# Designing a nanobody against a DnaJ domain

The nanobody covers a mostly helical surface of its target, a DnaJ domain-containing protein from Gammaproteobacteria. Leucine, methionine, isoleucine and tyrosine form a nonpolar patch there, bordered by arginines, lysines and a few acidic residues.

Target sequence: MLNERRRQESGPAKPSEDLSTAEAYALLELKKGCSPEELKRAYRRMMNRYHPDKLASKGLPEEMMRIATEKTRKIKAAYEHLRQVHSTR

Starting nanobody: EVQLVESGGGVVQPGGSLRLSCAASGSIFNVFAMAWYRQAPGKQRELVALINLFGSTDSADSVKGRFTISRVNAKDTVYLQMNSLRPEDTALYYCYMDLLLNGEDRRYWGQGTLVTVSS

Folding the sequences together gives this model.
Amino acid sequence: MLNERRRQESGPAKPSEDLSTAEAYALLELKKGCSPEELKRAYRRMMNRYHPDKLASKGLPEEMMRIATEKTRKIKAAYEHLRQVHSTR
Amino acid sequence: EVQLVESGGGVVQPGGSLRLSCAASGSIFNVFAMAWYRQAPGKQRELVALINLFGSTDSADSVKGRFTISRVNAKDTVYLQMNSLRPEDTALYYCYMDLLLNGEDRRYWGQGTLVTVSS
């Protein structure tokens, strides 16, 4: 009885090696098994895609600035996660 | 629906120059990034150059100093100026855009424009 109520609201996709690991590869546009050099290069590429430029950010819609900042945060988190995954192998 | 149309490809001698252009159909105002990728026969598609919404650029080491990406202000058009072309630059060049549409990330690819560098 209790299990049916609980899983409804807090039941995101269950990770097996971590859904966050699969999501991290997807976020960095990488394949599983990439080299550390490929990982770092992908991180730089993704950060450059959304990295704010001081002068260019003037006049941009606030919504776009917030979304770019959120993407940068997620890219950093994905990179740090994959660094840990690669270091524990 | 957004469609990307590339142009400017062709045949050029080594040391020559080409300018690729890519325009999006329709009105696009929320573009996070515009880029050029290329794929040579038997190779994986690789990033050539990218320009973000803030005007910052990045390019592959193999083309630095020779290729320049740029965009036209307030338009959904991106250019790739390719100078000092080499036979190894021969590839199908794809336009790419990462944009916000209806609150979601959308990634669009063009059909490609062929660049051939040969004597």

Every structure and outcome here comes from computer prediction, and none from a laboratory measurement. Residues are numbered sequentially along each chain rather than by an antibody scheme. All substitutions are in the binder, and each candidate is built from the running best and compared with it.

## 1. L50T/G55V/Y96F/D98F

What does L50T/G55V/Y96F/D98F, spanning CDR2 and CDR3, do to the starting design?

Result: It scores below the start and has no reliable pose. Originally, binder Leu50 packs against target Arg49, Tyr96 hydrogen-bonds to that arginine, and Asp98 hydrogen-bonds to target Tyr50. Binder Gly55 has no steady partner. Phenylalanine can make neither hydrogen bond, a plausible cost, though the four substitutions cannot be judged separately.

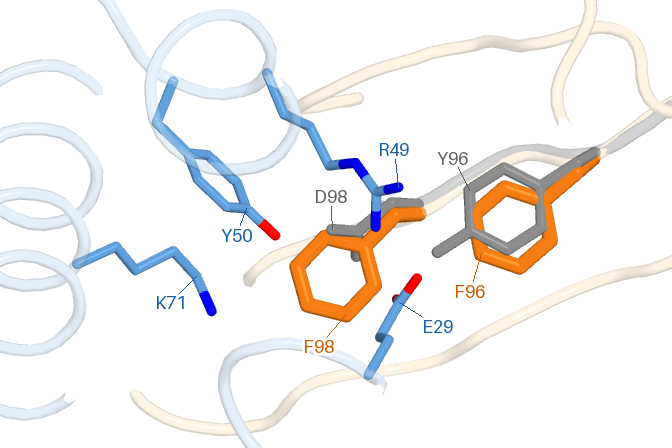
D98F and Y96F laid onto the earlier pose near target Glu29, Arg49, Tyr50 and Lys71, with old side chains gray, new ones orange and target residues blue. These views use one predicted model apiece and draw its polar contacts as dashes; some don't hold up in repeat predictions, and the text doesn't count them.

## 2. N30F/L53S/S56D/L101V

How does N30F/L53S/S56D/L101V, which alters all three CDRs, compare?

Result: This candidate also scores below the start, and its placement is uncertain. In the starting design, binder Asn30 rests on target Met64, Leu53 covers target Leu60 and Met64, and Ser56 hydrogen-bonds to target Asp53. Binder Leu101 makes no lasting contact. Serine at 53 may give up nonpolar cover, and aspartate at 56 would face another acid in that pose.

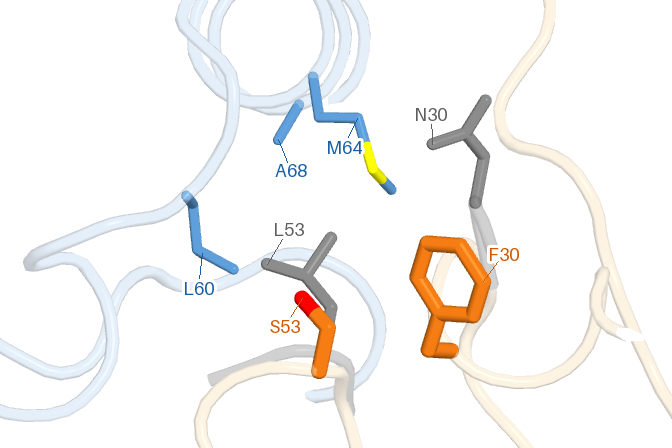
L53S and N30F overlaid on the earlier pose, with target Leu60, Met64 and Ala68.

## 3. F29H/F32N/S56P/D98N

What follows from F29H/F32N/S56P/D98N?

Result: The score falls below the start's, with no dependable pose. Binder Phe32 normally lies against target Tyr50, Met64, Ile67, Ala68 and Lys71, a broad surface that a small, polar asparagine probably covers poorly. The candidate also removes the hydroxyl of binder Ser56 and the charge of Asp98, and replaces Phe29, which has no steady contact. Any of these could contribute.

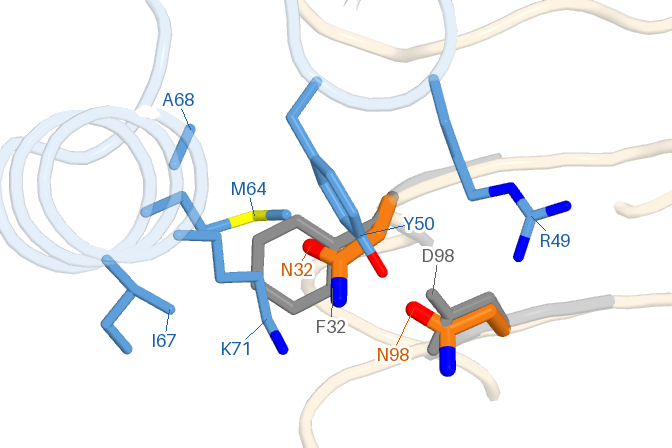
F32N and D98N placed on the earlier pose, with target Arg49, Tyr50, Met64, Ile67, Ala68 and Lys71.

## 4. L100I

What happens when L100I moves a side-chain branch in CDR3?

Result: The candidate scores far above the start and becomes the running best. Binder Leu100 touches target Ile67, whereas Ile100 reaches both Ile67 and Met64. Isoleucine branches nearer the backbone, which may suit this nonpolar stretch of helix.

The pose also shifts, so the benefit need not be local. Binder Phe54 leaves target Leu60 and gains Lys54 and Lys58. Binder Tyr96 stops packing on target Arg49 but keeps its hydrogen bond there and adds one to target Glu29.

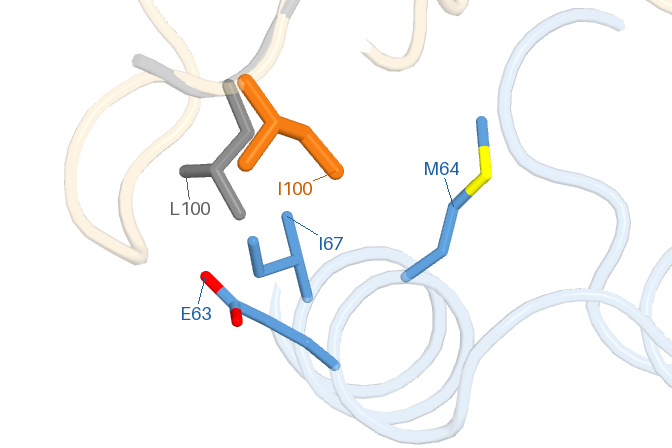
L100I beside target Glu63, Met64 and Ile67.

## 5. L53F

How does an aromatic ring in CDR2, L53F, fare?

Result: It scores below the running best. Binder Phe53 meets the same target residues as the leucine, Leu60 and Met64, so the extra bulk finds no new partner. Neighbouring Phe54 regains target Leu60 but loses Lys54, and binder Tyr96 loses its bond to target Glu29. These indirect changes may account for the drop.

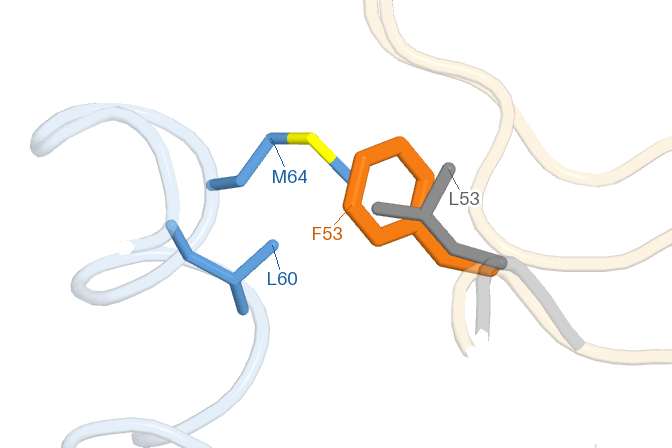
L53F with target Leu60 and Met64, the old binder laid onto the new pose.

## 6. F32E/L50P/S56R/D105N

What is the effect of redistributing charge with F32E/L50P/S56R/D105N?

Result: The score lands far below the running best, and no pose is trustworthy. In the running best, binder Phe32 packs on target Arg49, Tyr50, Met64 and Ile67, Leu50 rests on target Arg45, and Asp105 forms a salt bridge with target Lys71. Binder Ser56 no longer has a steady partner. Charge on a nonpolar patch, a backbone-constraining proline and a lost salt bridge are all possible causes.

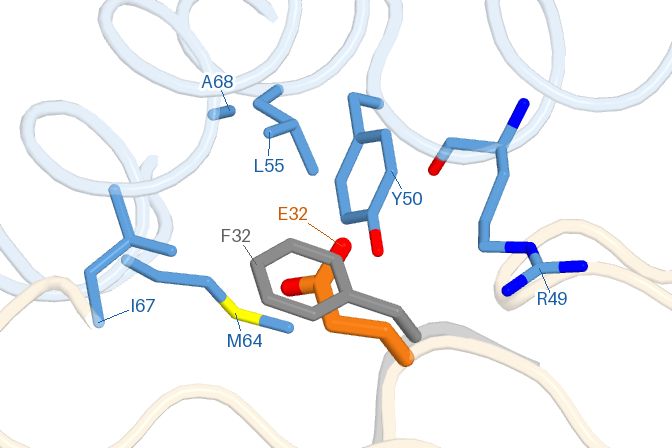
F32E overlaid on the earlier pose, with target Arg49, Tyr50, Leu55, Met64, Ile67 and Ala68.

## 7. A33S/L50F/D58E/S59Y

Where does A33S/L50F/D58E/S59Y, in CDR1 and CDR2, leave the design?

Result: It scores far below the running best. Binder Asp58 forms salt bridges with target Arg41 and Arg45, while the longer Glu58 only packs against Arg45. Binder Tyr59 lacks the backbone hydrogen bond that Ser59 makes to Arg41.

Binder Phe50 contacts target Arg49 instead of Arg45, and Ser33 loses the alanine's contact with Arg49. Binder Tyr96 and Asp98 lose their bonds to that arginine too, and Tyr96 parts from target Glu29. Although Ile100 gains target Glu63, the polar losses probably dominate.

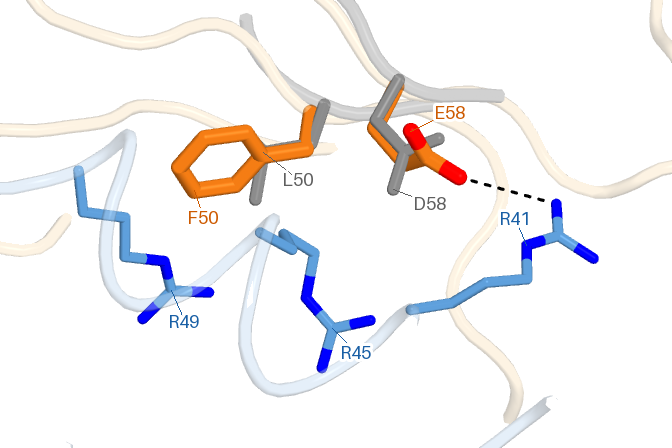
D58E and L50F near target Arg41, Arg45 and Arg49.

## 8. Y96K/D98S/E104D/D105G

How does CDR3 respond to Y96K/D98S/E104D/D105G?

Result: Far below the running best is where it scores, without a settled pose. The substitutions remove binder Asp98 and Asp105, which pair with target Arg49 and Lys71. They also put a positive lysine in place of Tyr96, next to Arg49. Binder Glu104 only grazes target Glu63 and Ile67. The change in charge seems ill suited to this basic surface, though no single substitution is isolated.

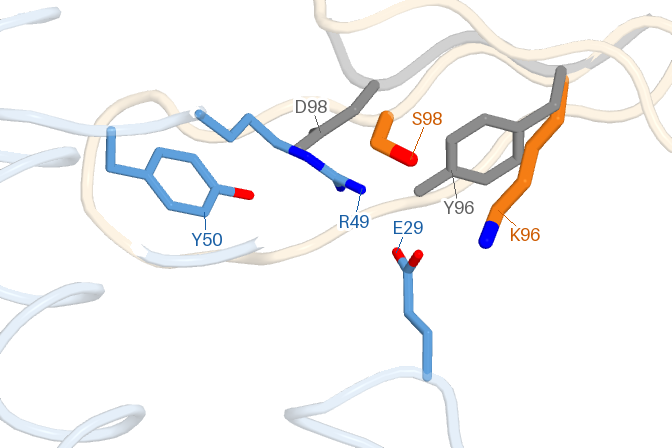
Y96K and D98S placed on the earlier pose, with target Glu29, Arg49 and Tyr50.

## 9. R107T

What does R107T do late in CDR3?

Result: This candidate scores below the running best. Binder Arg107 forms a salt bridge with target Glu29 while lying near the like charges of Arg49 and Lys71. Thr107 makes no steady contact. Binder Tyr37 picks up bonds to Glu29 and Arg49, but the Tyr96 bond to Glu29 and the Asp98 bridge to Arg49 disappear. The arginine appears to be worth its possible repulsion.

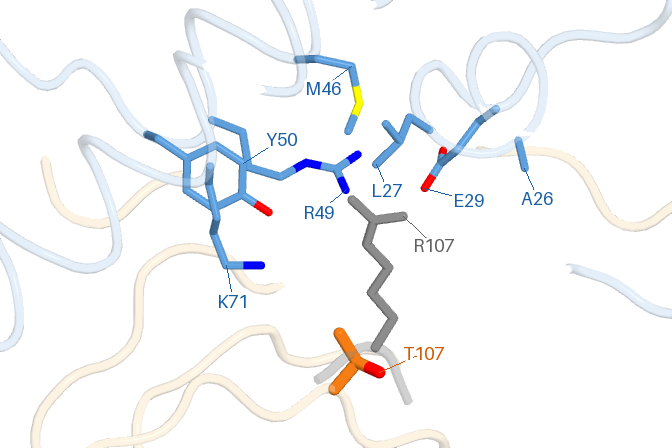
R107T with target Ala26, Leu27, Glu29, Met46, Arg49, Tyr50 and Lys71.

## 10. N30F

How does N30F in CDR1 perform alone?

Result: It scores far below the running best and cannot be placed reliably. Binder Asn30 touches target Met64, and phenylalanine would seem a reasonable partner for methionine. The contacts do not explain the drop.

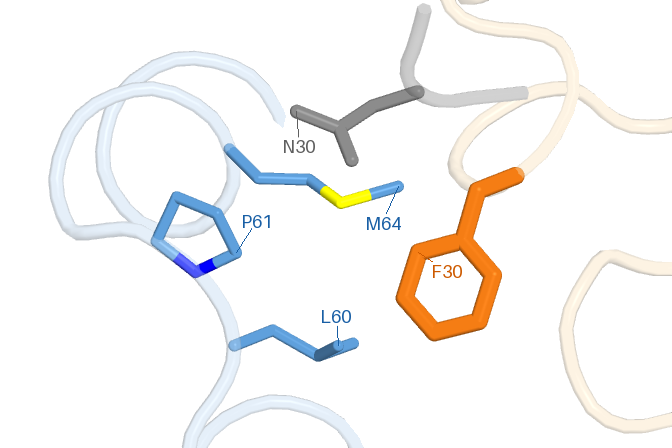
N30F overlaid on the earlier pose, with target Leu60, Pro61 and Met64.

## 11. F32M

What changes when F32M swaps a CDR1 ring for a flexible chain?

Result: The score drops far below the running best. Binder Met32 keeps target Tyr50 and Ile67 and adds Ala68, but loses the phenylalanine's contacts with Arg49 and Met64. Binder Phe54 slides from target Lys54 and Lys58 to Pro52 and Ala56, and Tyr96 loses target Glu29. Nonpolar character alone seems insufficient here, and the flat ring may help set the pose.

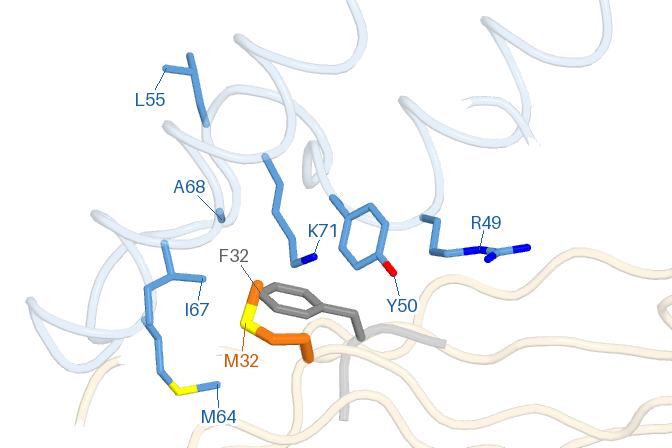
F32M among target Arg49, Tyr50, Leu55, Met64, Ile67, Ala68 and Lys71.

## 12. D105W

What comes of putting tryptophan into CDR3 with D105W?

Result: The candidate scores far below the running best, with its pose unresolved. Binder Asp105 lies against target Ile67 and Lys71 and pairs with the lysine's charge. Tryptophan offers more packing surface but cannot form a salt bridge, so lost charge, added bulk or both may be responsible.

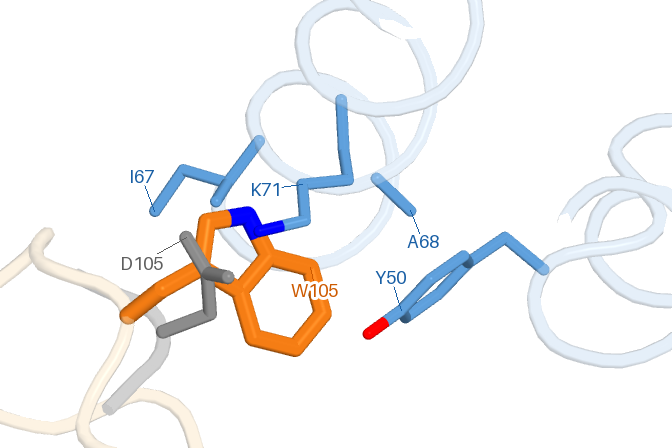
D105W near target Tyr50, Ile67, Ala68 and Lys71.

## 13. F32V

How does a compact, branched side chain, F32V, compare?

Result: It scores far below the running best, and no clear pose emerges. Valine is probably too short to span target Arg49, Tyr50, Met64 and Ile67 as binder Phe32 does. Like the methionine result, this suggests that shape matters.

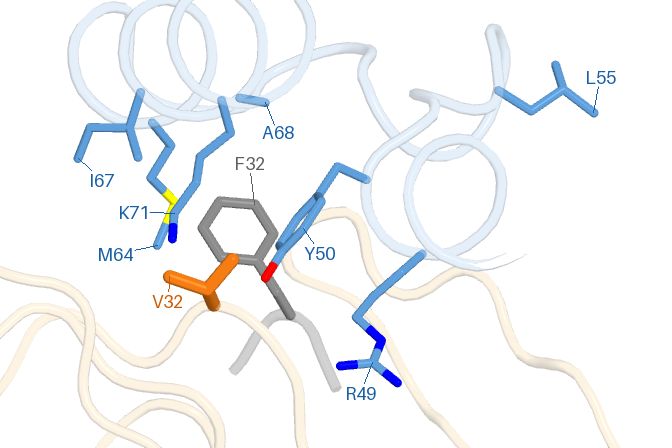
F32V with target Arg49, Tyr50, Leu55, Met64, Ile67, Ala68 and Lys71.

## 14. Y96D

What does an acid at the base of CDR3, Y96D, bring?

Result: It brings a score far below the running best and an uncertain placement. Binder Tyr96 hydrogen-bonds to both target Glu29 and Arg49, as a hydroxyl can both donate and accept. Aspartate might suit the arginine, but it is much shorter and would be expected to repel the glutamate.

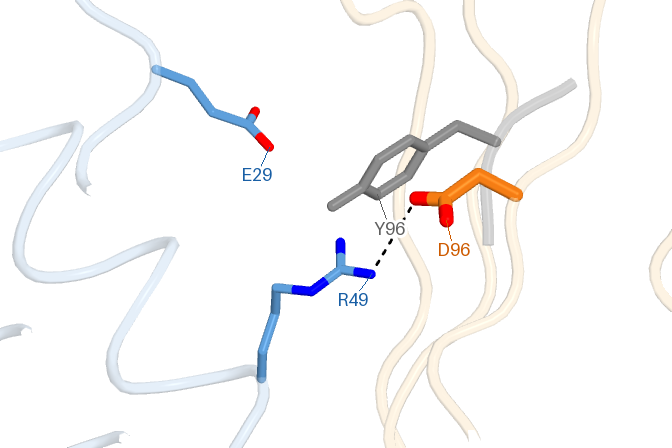
Y96D beside target Glu29 and Arg49.

## 15. D98Y

How does the opposite exchange nearby, D98Y, turn out?

Result: This one scores far below the running best, lacking a credible pose. Binder Asp98 forms a salt bridge with target Arg49 and a hydrogen bond with target Tyr50. Tyrosine can hydrogen-bond, but it is neutral and much larger. A compact acid appears to suit the site, consistent with the earlier candidates that replace it.

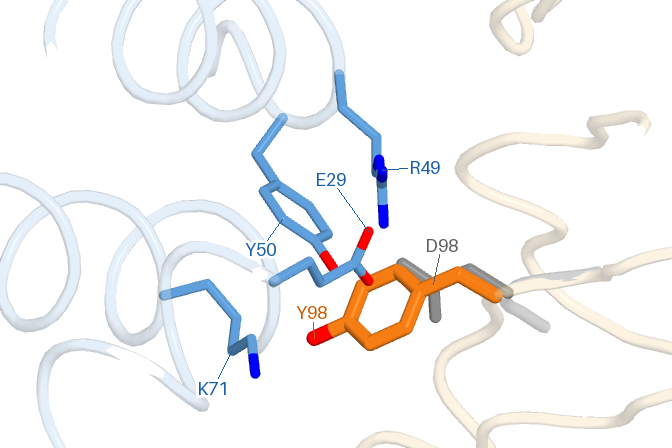
D98Y laid onto the earlier pose, with target Glu29, Arg49, Tyr50 and Lys71.

## 16. F32H

What happens with a different aromatic ring in CDR1, F32H?

Result: The score is far below the running best, and the pose is undetermined. Histidine is flat like binder Phe32, but smaller and more polar, which probably suits target Met64 and Ile67 less well. Size, flatness and nonpolar character all seem to count.

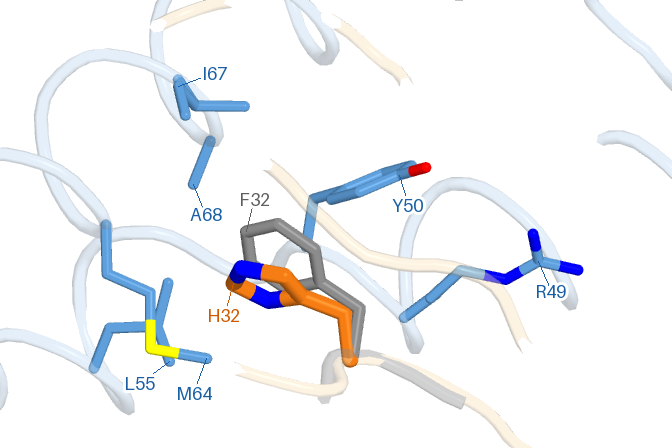
F32H placed on the earlier pose, with target Arg49, Tyr50, Leu55, Met64, Ile67 and Ala68.

## 17. S56Y

What is the effect of enlarging a CDR2 side chain with S56Y?

Result: It scores far below the running best. Binder Tyr56 reaches target Asn48, where the serine has no steady contact. However, binder Tyr96 loses its bonds to target Glu29 and Arg49, and the backbone of binder Gly103 loses one to target Arg66. A new bond from binder Tyr37 to Glu29 apparently does not compensate.

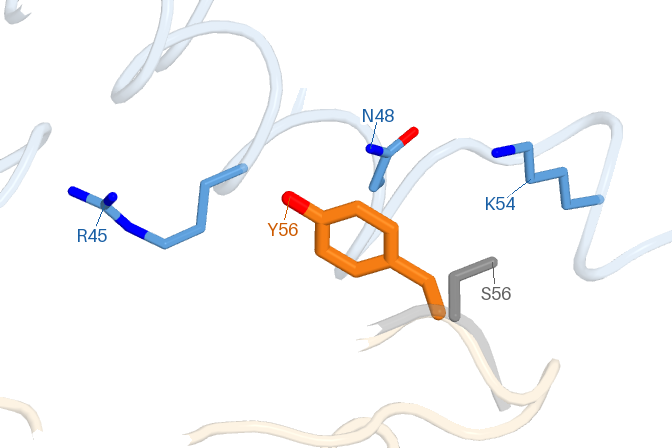
S56Y near target Arg45, Asn48 and Lys54.

## 18. R107P

How does a proline in CDR3, R107P, fare?

Result: The candidate scores far below the running best. Binder Pro107 has no lasting contact, so the arginine's bridge to target Glu29 is gone. As with threonine, binder Tyr96 loses Glu29 and Asp98 loses its bridge to target Arg49, although binder Asn52 now packs on Arg49. Proline's backbone constraint may explain the larger drop.

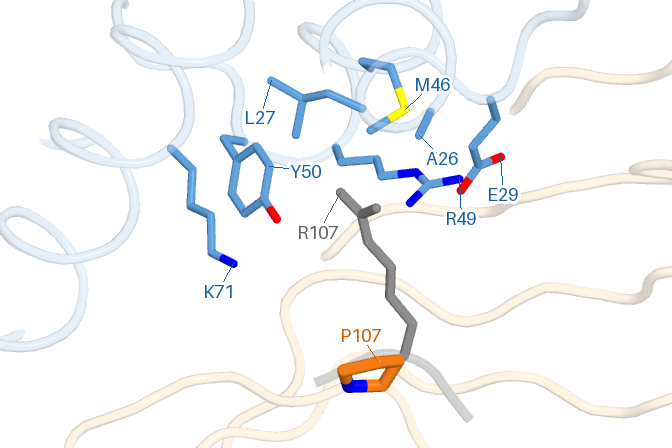
R107P with target Ala26, Leu27, Glu29, Met46, Arg49, Tyr50 and Lys71.

## 19. N30F/N52D/L53F/S56D

What do two rings and two acids, N30F/N52D/L53F/S56D, do together?

Result: The combination scores above the running best and replaces it. Binder Phe30 covers target Leu60 as well as Met64, while Phe53 takes up target Lys58 in place of the leucine's Leu60 and Met64. Binder Asp56 gains a salt bridge to target Lys54. Binder Asp52 gives up the asparagine's hydrogen bond to the backbone of target Asn48 and only brushes Arg49.

Elsewhere, binder Arg107 gains target Leu27, but Phe32 loses Met64 and Ile67, Tyr96 loses its bond to Arg49, and Asp98 comes near the like charge of Glu29. N30F and L53F each lower the score alone, so their effects seem to depend on their neighbours. No single substitution can take the credit.

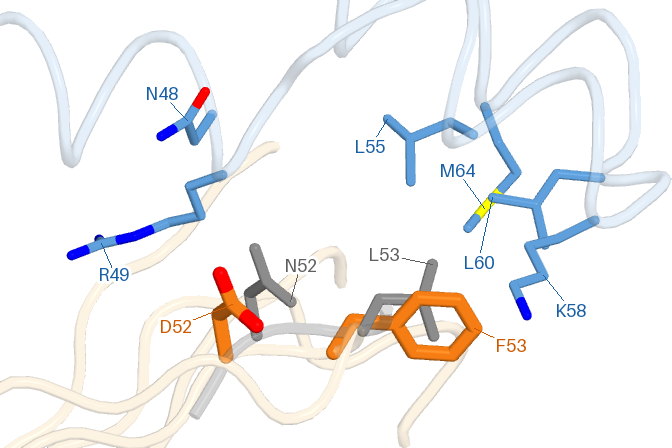
L53F and N52D with target Asn48, Arg49, Leu55, Lys58, Leu60 and Met64.

## Which design comes out on top?

The best design carries L100I together with N30F/N52D/L53F/S56D. It scores far above the start, and its predicted interface is moderately confident.

Final nanobody: EVQLVESGGGVVQPGGSLRLSCAASGSIFFVFAMAWYRQAPGKQRELVALIDFFGDTDSADSVKGRFTISRVNAKDTVYLQMNSLRPEDTALYYCYMDLILNGEDRRYWGQGTLVTVSS

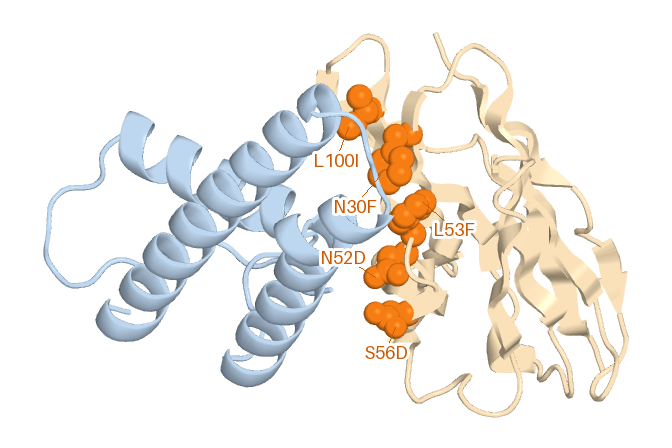
The whole final complex, with the target pale blue, the binder pale orange and side chains that differ from the start as orange spheres.

## What does this target want from a binder?

The predictions favor nonpolar cover of target Tyr50, Leu60, Met64 and Ile67. Isoleucine at binder position 100 has the clearest support, and phenylalanine at 32 outperforms every replacement tried. In the final model, binder Phe29 and Phe30 share Met64, while Phe53 and Phe54 lie along the target's Lys54 to Lys58 stretch.

Around that patch, they favor matched charges: binder Asp56, Asp58, Asp98 and Asp105 pair with target Lys54, Arg45, Arg49 and Lys71, respectively. Target Glu29 is served by binder Arg107 and the hydroxyl of Tyr96, a hydrogen bond lost in many lower-scoring candidates.

They disfavor smaller or polar residues at binder position 32, large aromatics in place of Asp98 or Asp105, an acid at 96, tyrosine at 56 and removal of Arg107. Phenylalanines at 30 and 53 are favored only as part of the set that includes Asp52 and Asp56.